# Reading nanobody mutations against ribosomal protein uS15

The target is small ribosomal subunit protein uS15.

Target sequence: MTTSSKEDLIKEFATKDGDTGSPEVQVALATHKILNLTLHLEQNPKDNHSRRGLLKVISKRRRIVNYLAEKDSDRYKDLIKKVNLSK

Starting nanobody, numbered sequentially along the chain: QVQLQESGGGLVQAGGSLRLSCTTSGRTSSILAVSWFRQAPGEEREFVGAISVTGSIADYADSVKGRFTISRDNAKNTFYLQMNSLKTEDTAVYYCAARLEYGDKSILDKRYWGQGTQVTVSS

The predicted pose of the binder on its target:
């Protein structure tokens, strides 16, 4: 596994140049981590530390998405299309 | 509910190649990852590899790295296991499995499985 794709995700989801902290970027980074932990747990199903970490990241992403849904419906709709994960 | 069906298994000589397919149907939008496992007679089911639903991340067991590649076909909800440089020890029933995203810990342990397809590698 590699972390080199984080920079690509930041650029892809940034709302403008230099954006490293917007809800969209935070959701993209959380989604990447969710996918990595999910694949790790396929090989290592009894790794409870990673399982707890996965649940925490899922919860964090949910909070950010809910915040955006309340504050900006159009940005929320665009974000959901990009992340390709159901909630 | 998600249904999975493997196909493409068969008999192949050592050194040869084979591509397995895993066709998904049902509530496929909730799929988080698709995995391949295999089980040789008298052995426990063994992880082969997995790919994220987006195709962006894949991981493989050490025994198959460099020889096996998982990919997906966006148009058909189909996932592939390309197996190259096959060895007799790759002989097994190959299963695909899907893990769905749920917001709760107990759901993360549940997978949907296909029926399996036999791969036999002869010398």
């Amino acid at each position: 596994m590699t972390t080199s794709s984080k920079e690509d995700l930041i650029k892809e989801f940034a709302t403008k140049d230099g954006d490293t902290g917007s809800p969209e970027v935070q959701v993209a980074l959380a989604t990447h981590k969710i996918l990595n932990l999910t694949l790790h747990l396929e090989q290592n199903p009894k790794d409870n530390h990673s399982r707890r970490g996965l649940l925490k990241v899922i919860s964090k992403r949910r909070r950010i998405v809910n915040y955006l849904a309340e504050k900006d419906s159009d940005r929320y709709k665009d974000l959901i299309k990009k992340v390709n994960l159901s909630k | 509910q998600v249904q999975l069906q493997e196909s493409g298994g068969g008999l192949v000589q050592a050194g040869g190649s084979l591509r397995l397919s895993c066709t998904t149907s049902g509530r496929t939008s909730s799929i988080l990852a698709v995995s391949w496992f295999r089980q040789a007679p008298g052995e426990e089911r063994e992880f082969v590899g997995a790919i994220s639903v987006t195709g962006s991340i894949a991981d493989y067991a050490d025994s198959v790295k460099g020889r096996f590649t998982i990919s997906r076909d966006n148009a058909k909800n189909t996932f592939y296991l390309q197996m190259n440089s096959l060895k007799t020890e790759d002989t097994a029933v190959y299963y695909c499995a899907a893990r769905l995203e749920y917001g709760d810990k107990s759901i993360l342990d549940k997978r949907y499985w296909g029926q399996g397809t036999q791969v036999t590698v002869s010398s």

All structures and outcomes here are computed predictions about the binding interface, not measurements.

## 1. D109Y

Asp109, in the binder's CDR3, forms a salt bridge with target Arg51. Given D109Y, the candidate is expected to bind about as well as the starting design, which remains the baseline. Tyrosine finds no lasting partner, so the bridge seems to contribute little.

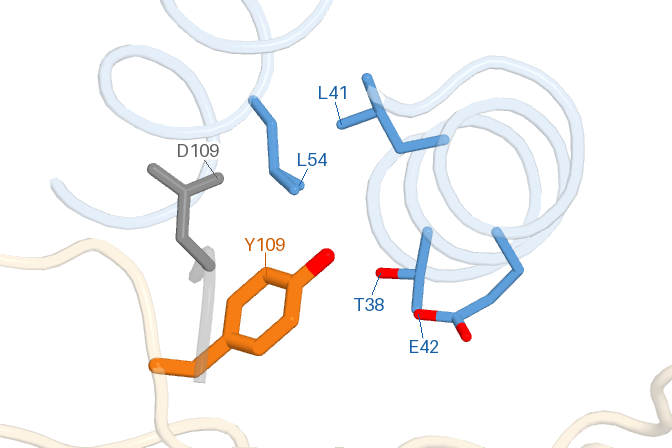
D109Y, with the old binder overlaid on the new pose, shows the old side chain in gray, the new in orange, and target Thr38, Leu41, Glu42 and Leu54 in blue. Only one of the repeated predictions is pictured each time, with dashes for its possible hydrogen bonds; the description keeps to bonds found in a majority of the models.

## 2. S35K

Ser35 in the binder's CDR1 hydrogen-bonds to target Glu42. For S35K, predicted binding is far worse. The nanobody can no longer be placed reliably on the target. Lysine looks like a natural partner for glutamate, but there may be no room for such a long side chain.

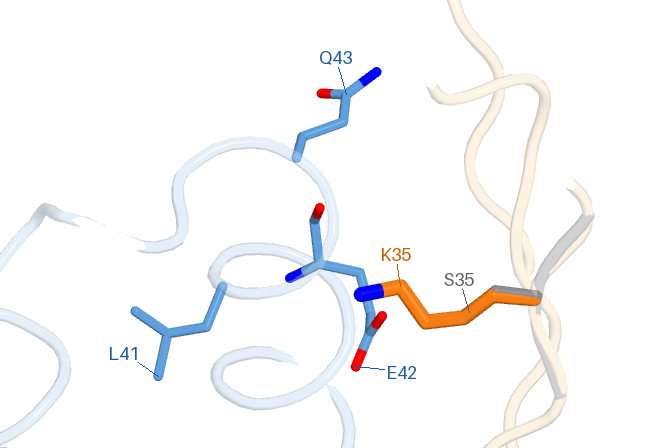
S35K is overlaid on the earlier pose, near target Leu41, Glu42 and Gln43.

## 3. D109A

This mutation trims binder Asp109, the partner of target Arg51, to alanine. Per the model, D109A probably leaves recognition intact. Ala109 makes no consistent contact, and a neutral result from simply deleting the carboxylate again suggests that the salt bridge is dispensable.

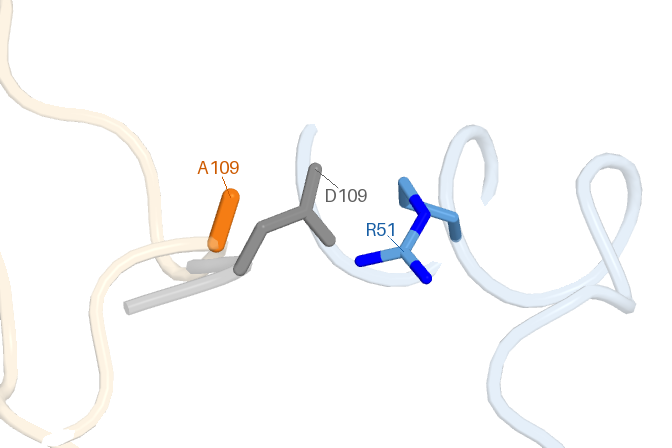
D109A is shown with target Arg51.

## 4. Y102W

Tyr102 in CDR3 only grazes target Ile58. With Y102W, the candidate is expected to roughly equal the baseline. Tryptophan hydrogen-bonds to target Thr38 and rests against Leu54 and Ile58, while binder Leu108 loses its contact with Leu54. The larger ring may just be trading one interaction for another.

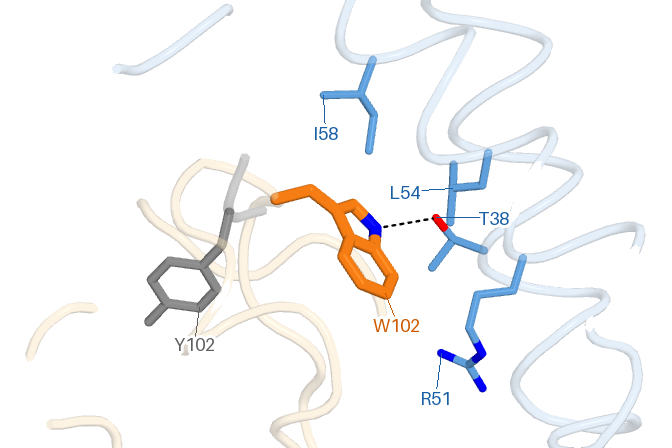
Y102W is shown with target Thr38, Arg51, Leu54 and Ile58.

## 5. D59W

Asp59 in CDR2 lies just within reach of target Leu39 and Gln43. For D59W, the modelled interface is weaker. No dependable binding geometry emerges, so the cause is uncertain, though a bulky indole could crowd this stretch of the target helix.

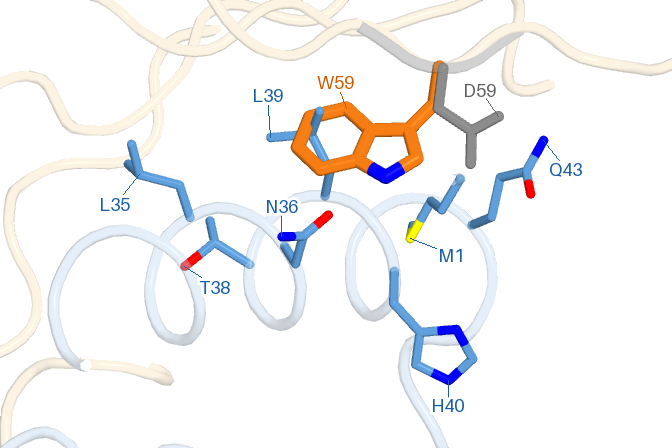
D59W is overlaid on the earlier pose, near target Leu39, His40 and Gln43.

## 6. S52F

Ser52 in CDR2 sits against target Leu35. According to the model, S52F probably impairs recognition. The prediction does not settle on a clear arrangement. Phenylalanine usually pairs well with leucine, but where serine is already in contact, a ring could push the surfaces apart.

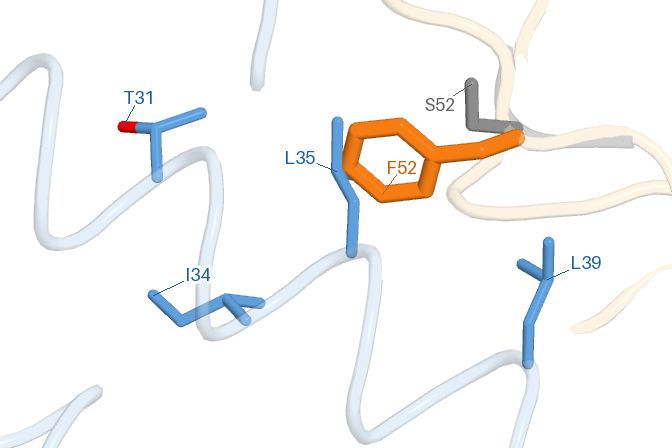
S52F is overlaid on the earlier pose, near target Thr31, Ile34, Leu35 and Leu39.

## 7. T54Y

Thr54 in CDR2 brushes target Leu35 and Val83. Given T54Y, binding is expected to stay near the baseline's. Tyrosine lies against Leu35 and hydrogen-bonds to the backbone of target Lys82. The backbone of binder Ser29 bonds to target Asn84, and binder Ile107 and Leu108 pick up target Ile58 and Arg51, respectively. Binder Ser35 loses its bond to target Glu42, however, so the changes may cancel out.

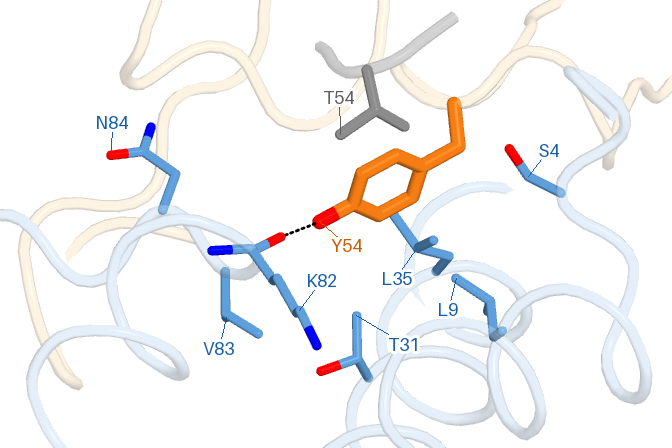
T54Y is shown with target Leu35, Lys82, Val83 and Asn84.

## 8. S30N

Ser30 in CDR1 makes marginal contact with target Ser86. For S30N, computed binding is essentially unchanged. Asparagine has an equally faint contact with Lys87, the target's last residue, which suggests a peripheral position with little to grip.

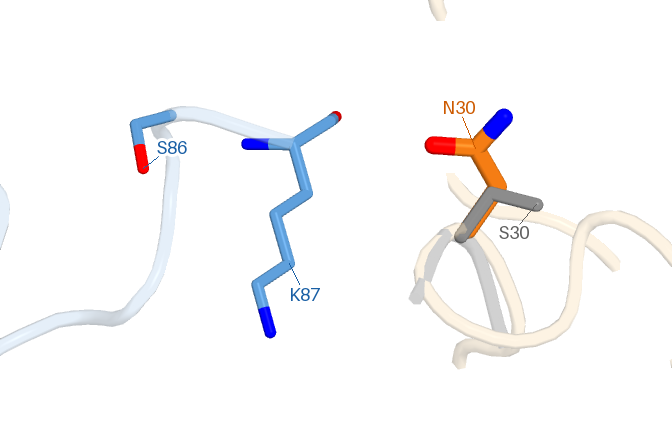
S30N is shown with target Ser86 and Lys87.

## 9. R99H

Arg99 in CDR3 lies against target Glu42 and forms a salt bridge with it. Per the model, R99H probably weakens recognition. The resulting complex is too uncertain to assign contacts. Histidine is shorter than arginine and mostly uncharged at neutral pH, so it likely cannot maintain the bridge.

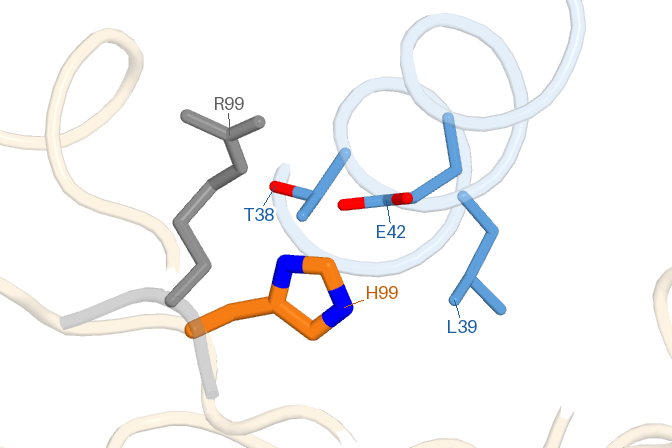
R99H is shown with target Thr38, Leu39 and Glu42.

## 10. I57Y

Ile57 in CDR2 nestles among target His32, Leu35, Asn36 and Leu39. With I57Y, the candidate is expected to fall short of the baseline in binding. Its placement on the target is unresolved. One plausible reading is that a broad, rigid ring fits poorly against this helix surface.

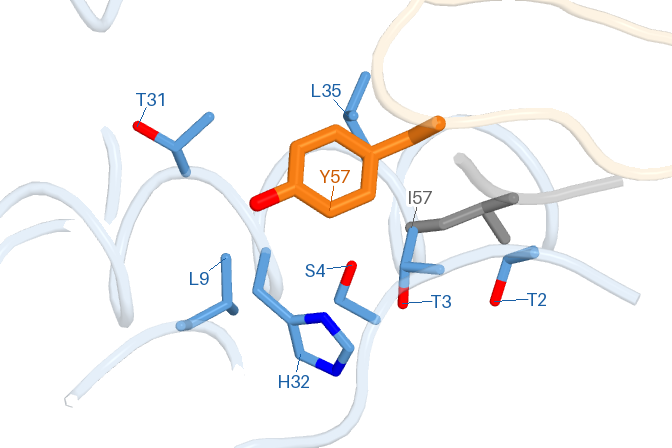
I57Y is shown with target Thr2, Thr31, His32 and Leu35.

## 11. S35N

Here asparagine replaces binder Ser35, which hydrogen-bonds to target Glu42. For S35N, the interface is predicted to bind worse. There is no trustworthy pose to inspect. Both asparagine and lysine can donate hydrogen bonds, so their shared problem is more likely size or geometry.

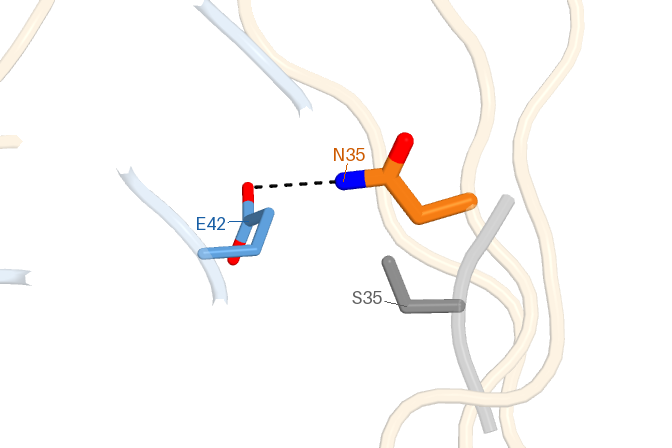
S35N is shown with target Glu42.

## 12. D109E

This mutation lengthens binder Asp109 while keeping the charge that pairs with target Arg51. In the model, D109E probably leaves recognition much as it is. Glu109 holds no steady contact, although binder Ile107 gains packing with target Ile58, and binder Leu108 with Arg51. Position 109 appears tolerant of aromatic, small and acidic side chains alike. The starting design is still the baseline.

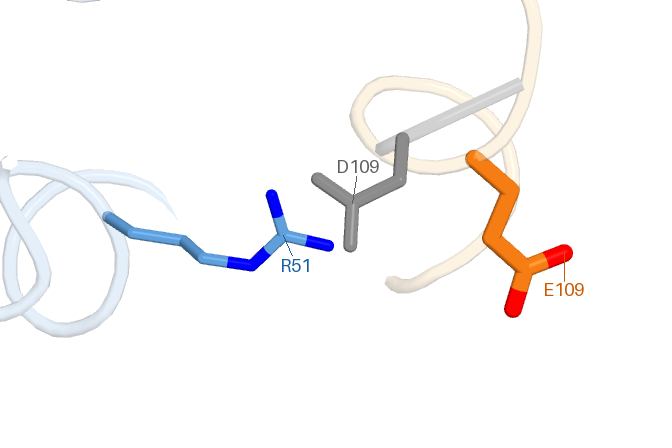
D109E is shown with target Arg51.

## 13. E101D

Glu101 in CDR3 forms a salt bridge with target Arg61. Given E101D, the candidate is expected to surpass the baseline in binding, and it becomes the new baseline.

Aspartate keeps the bridge, and the pose shifts. Binder Arg27 now hydrogen-bonds to the backbone of target Ser86, and binder Arg99 and Ile107 meet target Thr38. In exchange, binder Ser35, Ile57 and Asp109 lose their links to target Glu42, Asn36 and Arg51, respectively. Holding the same charge on a shorter tether may draw the nanobody into a better overall fit.

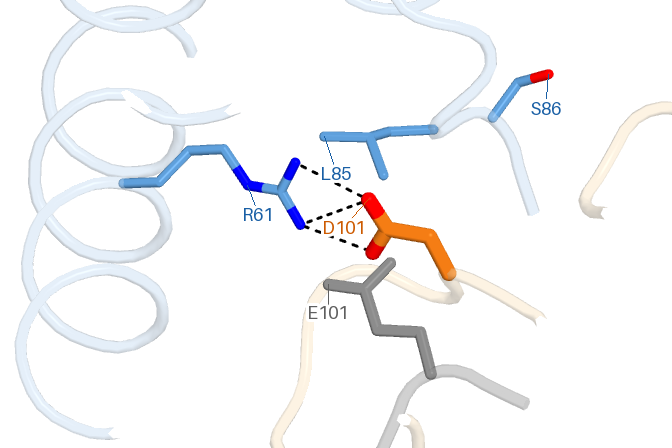
E101D is shown with target Arg61, Leu85 and Ser86.

## 14. L108Q

In the new baseline, Leu108 of CDR3 presses against target Arg51, Leu54 and Leu55. For L108Q, predicted binding is far weaker. Glutamine finds no stable contact and the pose moves. Binder Arg27, Lys105 and Ile107 let go of target Ser86, Leu55 and Thr38, respectively, though binder Ser35 regains target Glu42. Leucine likely serves as a hydrophobic anchor, a job that a polar amide does poorly.

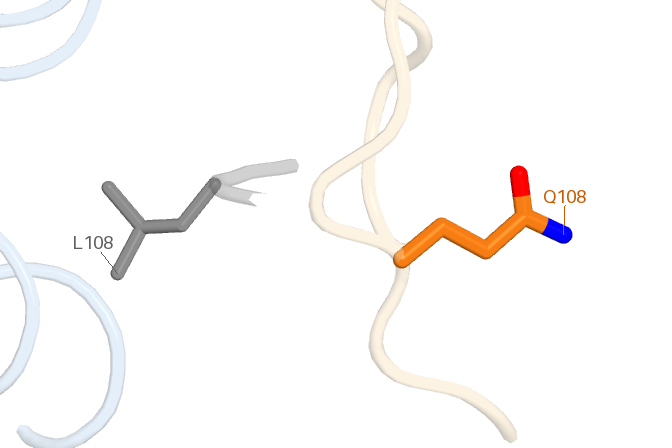
L108Q is shown with the old binder overlaid on the new pose.

## 15. I57K

Binder Ile57 now contacts target Leu35 and Leu39. Per the model, I57K probably enhances recognition, so it joins E101D in the baseline. Lysine keeps Leu39 and reaches target Met1 in place of Leu35, while binder Ser35 recovers its hydrogen bond to target Glu42. No salt bridge appears, so the benefit may come from a slender, flexible chain that lies along the surface more easily than tyrosine's ring.

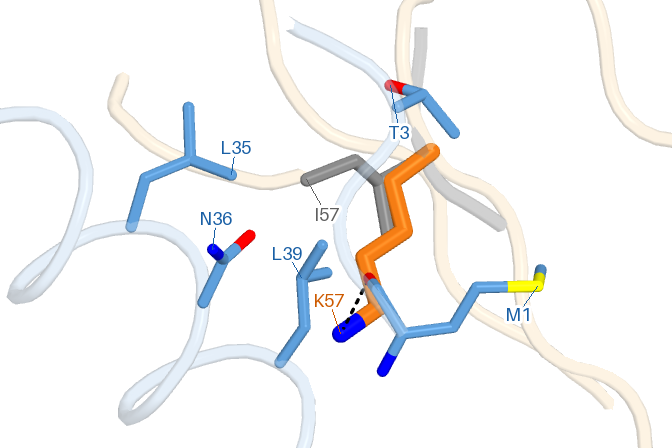
I57K is shown with target Met1, Leu35, Asn36 and Leu39.

## 16. A50R

Ala50 in CDR2 only skims target Leu39. With A50R, binding is expected to fall far short of the baseline's. The model finds no convincing way to dock this candidate. Arginine probably forces both bulk and charge into a space suited to a methyl group.

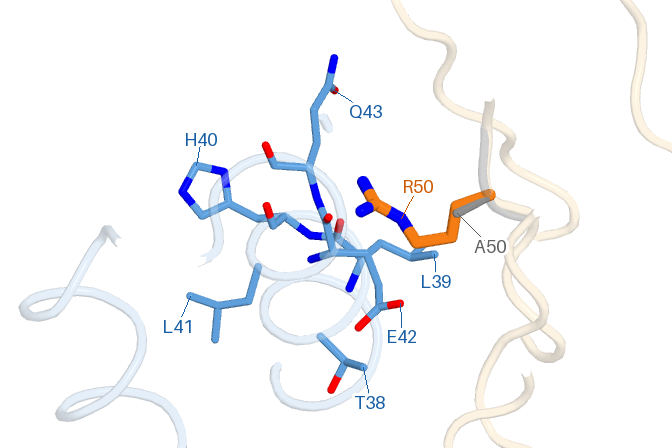
A50R is overlaid on the earlier pose, near target Thr38, Leu39, Glu42 and Gln43.

## 17. A50M

Methionine now replaces binder Ala50, at the edge of target Leu39. For A50M, the computed interface binds worse. Met50 does make contact with target Leu39 and Glu42, so the contacts alone do not explain the drop. Taken with A50R, it hints that this position has little room to spare.

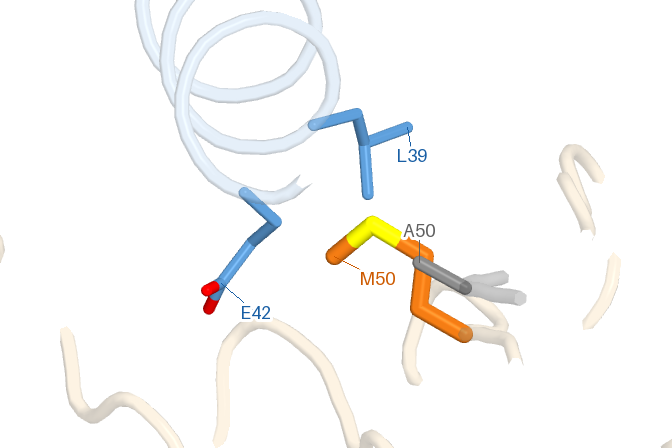
A50M is shown with target Leu39 and Glu42.

## 18. A33N

Ala33 in CDR1 also has only slight contact with target Leu39. According to the model, A33N probably improves recognition, and it is carried forward with I57K/E101D.

Asparagine fits against target Leu39 and Glu42 and hydrogen-bonds to the latter. Meanwhile, binder Ser35 gives up its own bond to Glu42, and binder Ser52 and Arg99 lose their packing with target Leu35 and Thr38, respectively. An amide that both fills space and donates to the carboxylate apparently outweighs those losses.

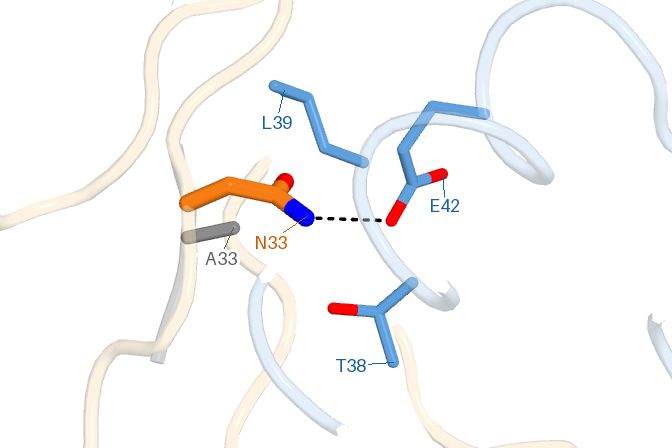
A33N is shown with target Thr38, Leu39 and Glu42.

## 19. D101G

This mutation removes the side chain of binder Asp101, which pairs with target Arg61. Given D101G, the candidate is expected to bind less well than the baseline, which stays in place. Glycine has no persistent contact, and binder Leu32 loses target Ile34. New interactions form between the binder's Ser29 backbone and target Asn84, binder Asp59 and target Leu39, and binder Asp104 and target Arg62. They seem not to make up for the Arg61 bridge, and glycine may also loosen the loop.

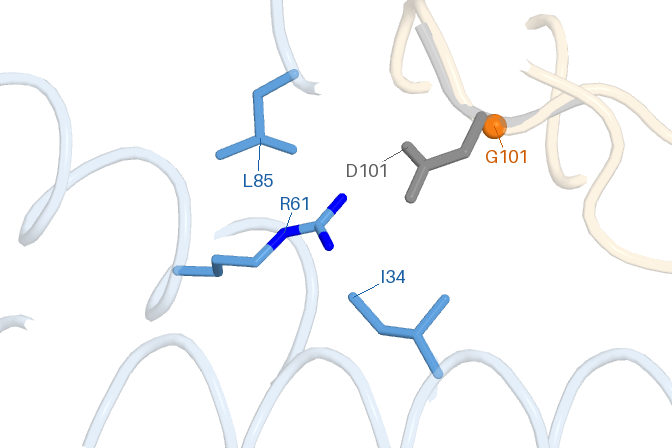
D101G is shown with target Ile34, Arg61 and Leu85.

## The best design and what uS15 wants

The best design overall is A33N/I57K/E101D. It is predicted to bind far better than the start, and its interface is modelled with confidence.

Final sequence: QVQLQESGGGLVQAGGSLRLSCTTSGRTSSILNVSWFRQAPGEEREFVGAISVTGSKADYADSVKGRFTISRDNAKNTFYLQMNSLKTEDTAVYYCAARLDYGDKSILDKRYWGQGTQVTVSS

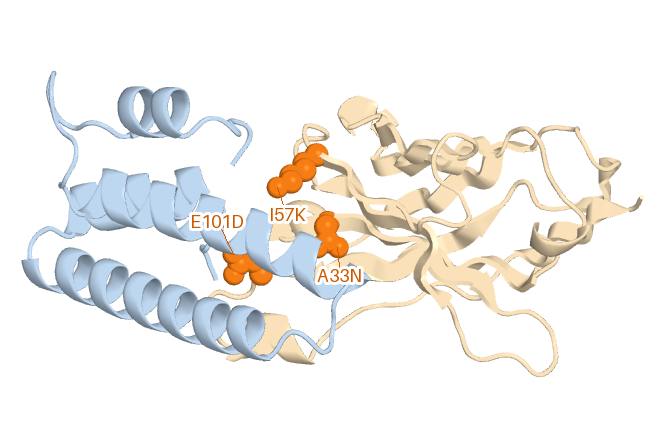
The final complex shows the target in pale blue and the binder in pale orange, with the A33N/I57K/E101D side chains as orange spheres.

The predictions favor a binder that surrounds target Glu42 with positive charge and hydrogen-bond donors. Binder Arg99 and Arg111 supply the salt bridges, and Asn33 supplies a neutral amide. Target Arg61 is best met by an acid at binder position 101, preferably the shorter aspartate.

Hydrophobic coverage of the target helices also appears important. Binder Leu108 covers target Leu54 and Leu55, binder Ile107 meets target Ile58, and binder Leu32 sits against target Ile34, Leu35 and Thr38. At binder position 57, flexible lysine is the preferred partner for target Leu39. The nanobody framework takes part too, with Phe47 against target Glu42 and Gln43, and the Tyr60 backbone bonded to Gln43. Of these positions, only 57 and 108 are tested by mutation.

The predictions argue against enlarging binder Ser35, Ala50 or Ser52, putting aromatic rings at 57 or 59, removing the charge at 99 or 101, or making 108 polar. The mutations tried at binder positions 30, 54, 102 and 109 make little difference, even when they add contacts. What the models favor is a side chain whose length and chemistry match its own patch of the target, with small residues kept where space seems tight.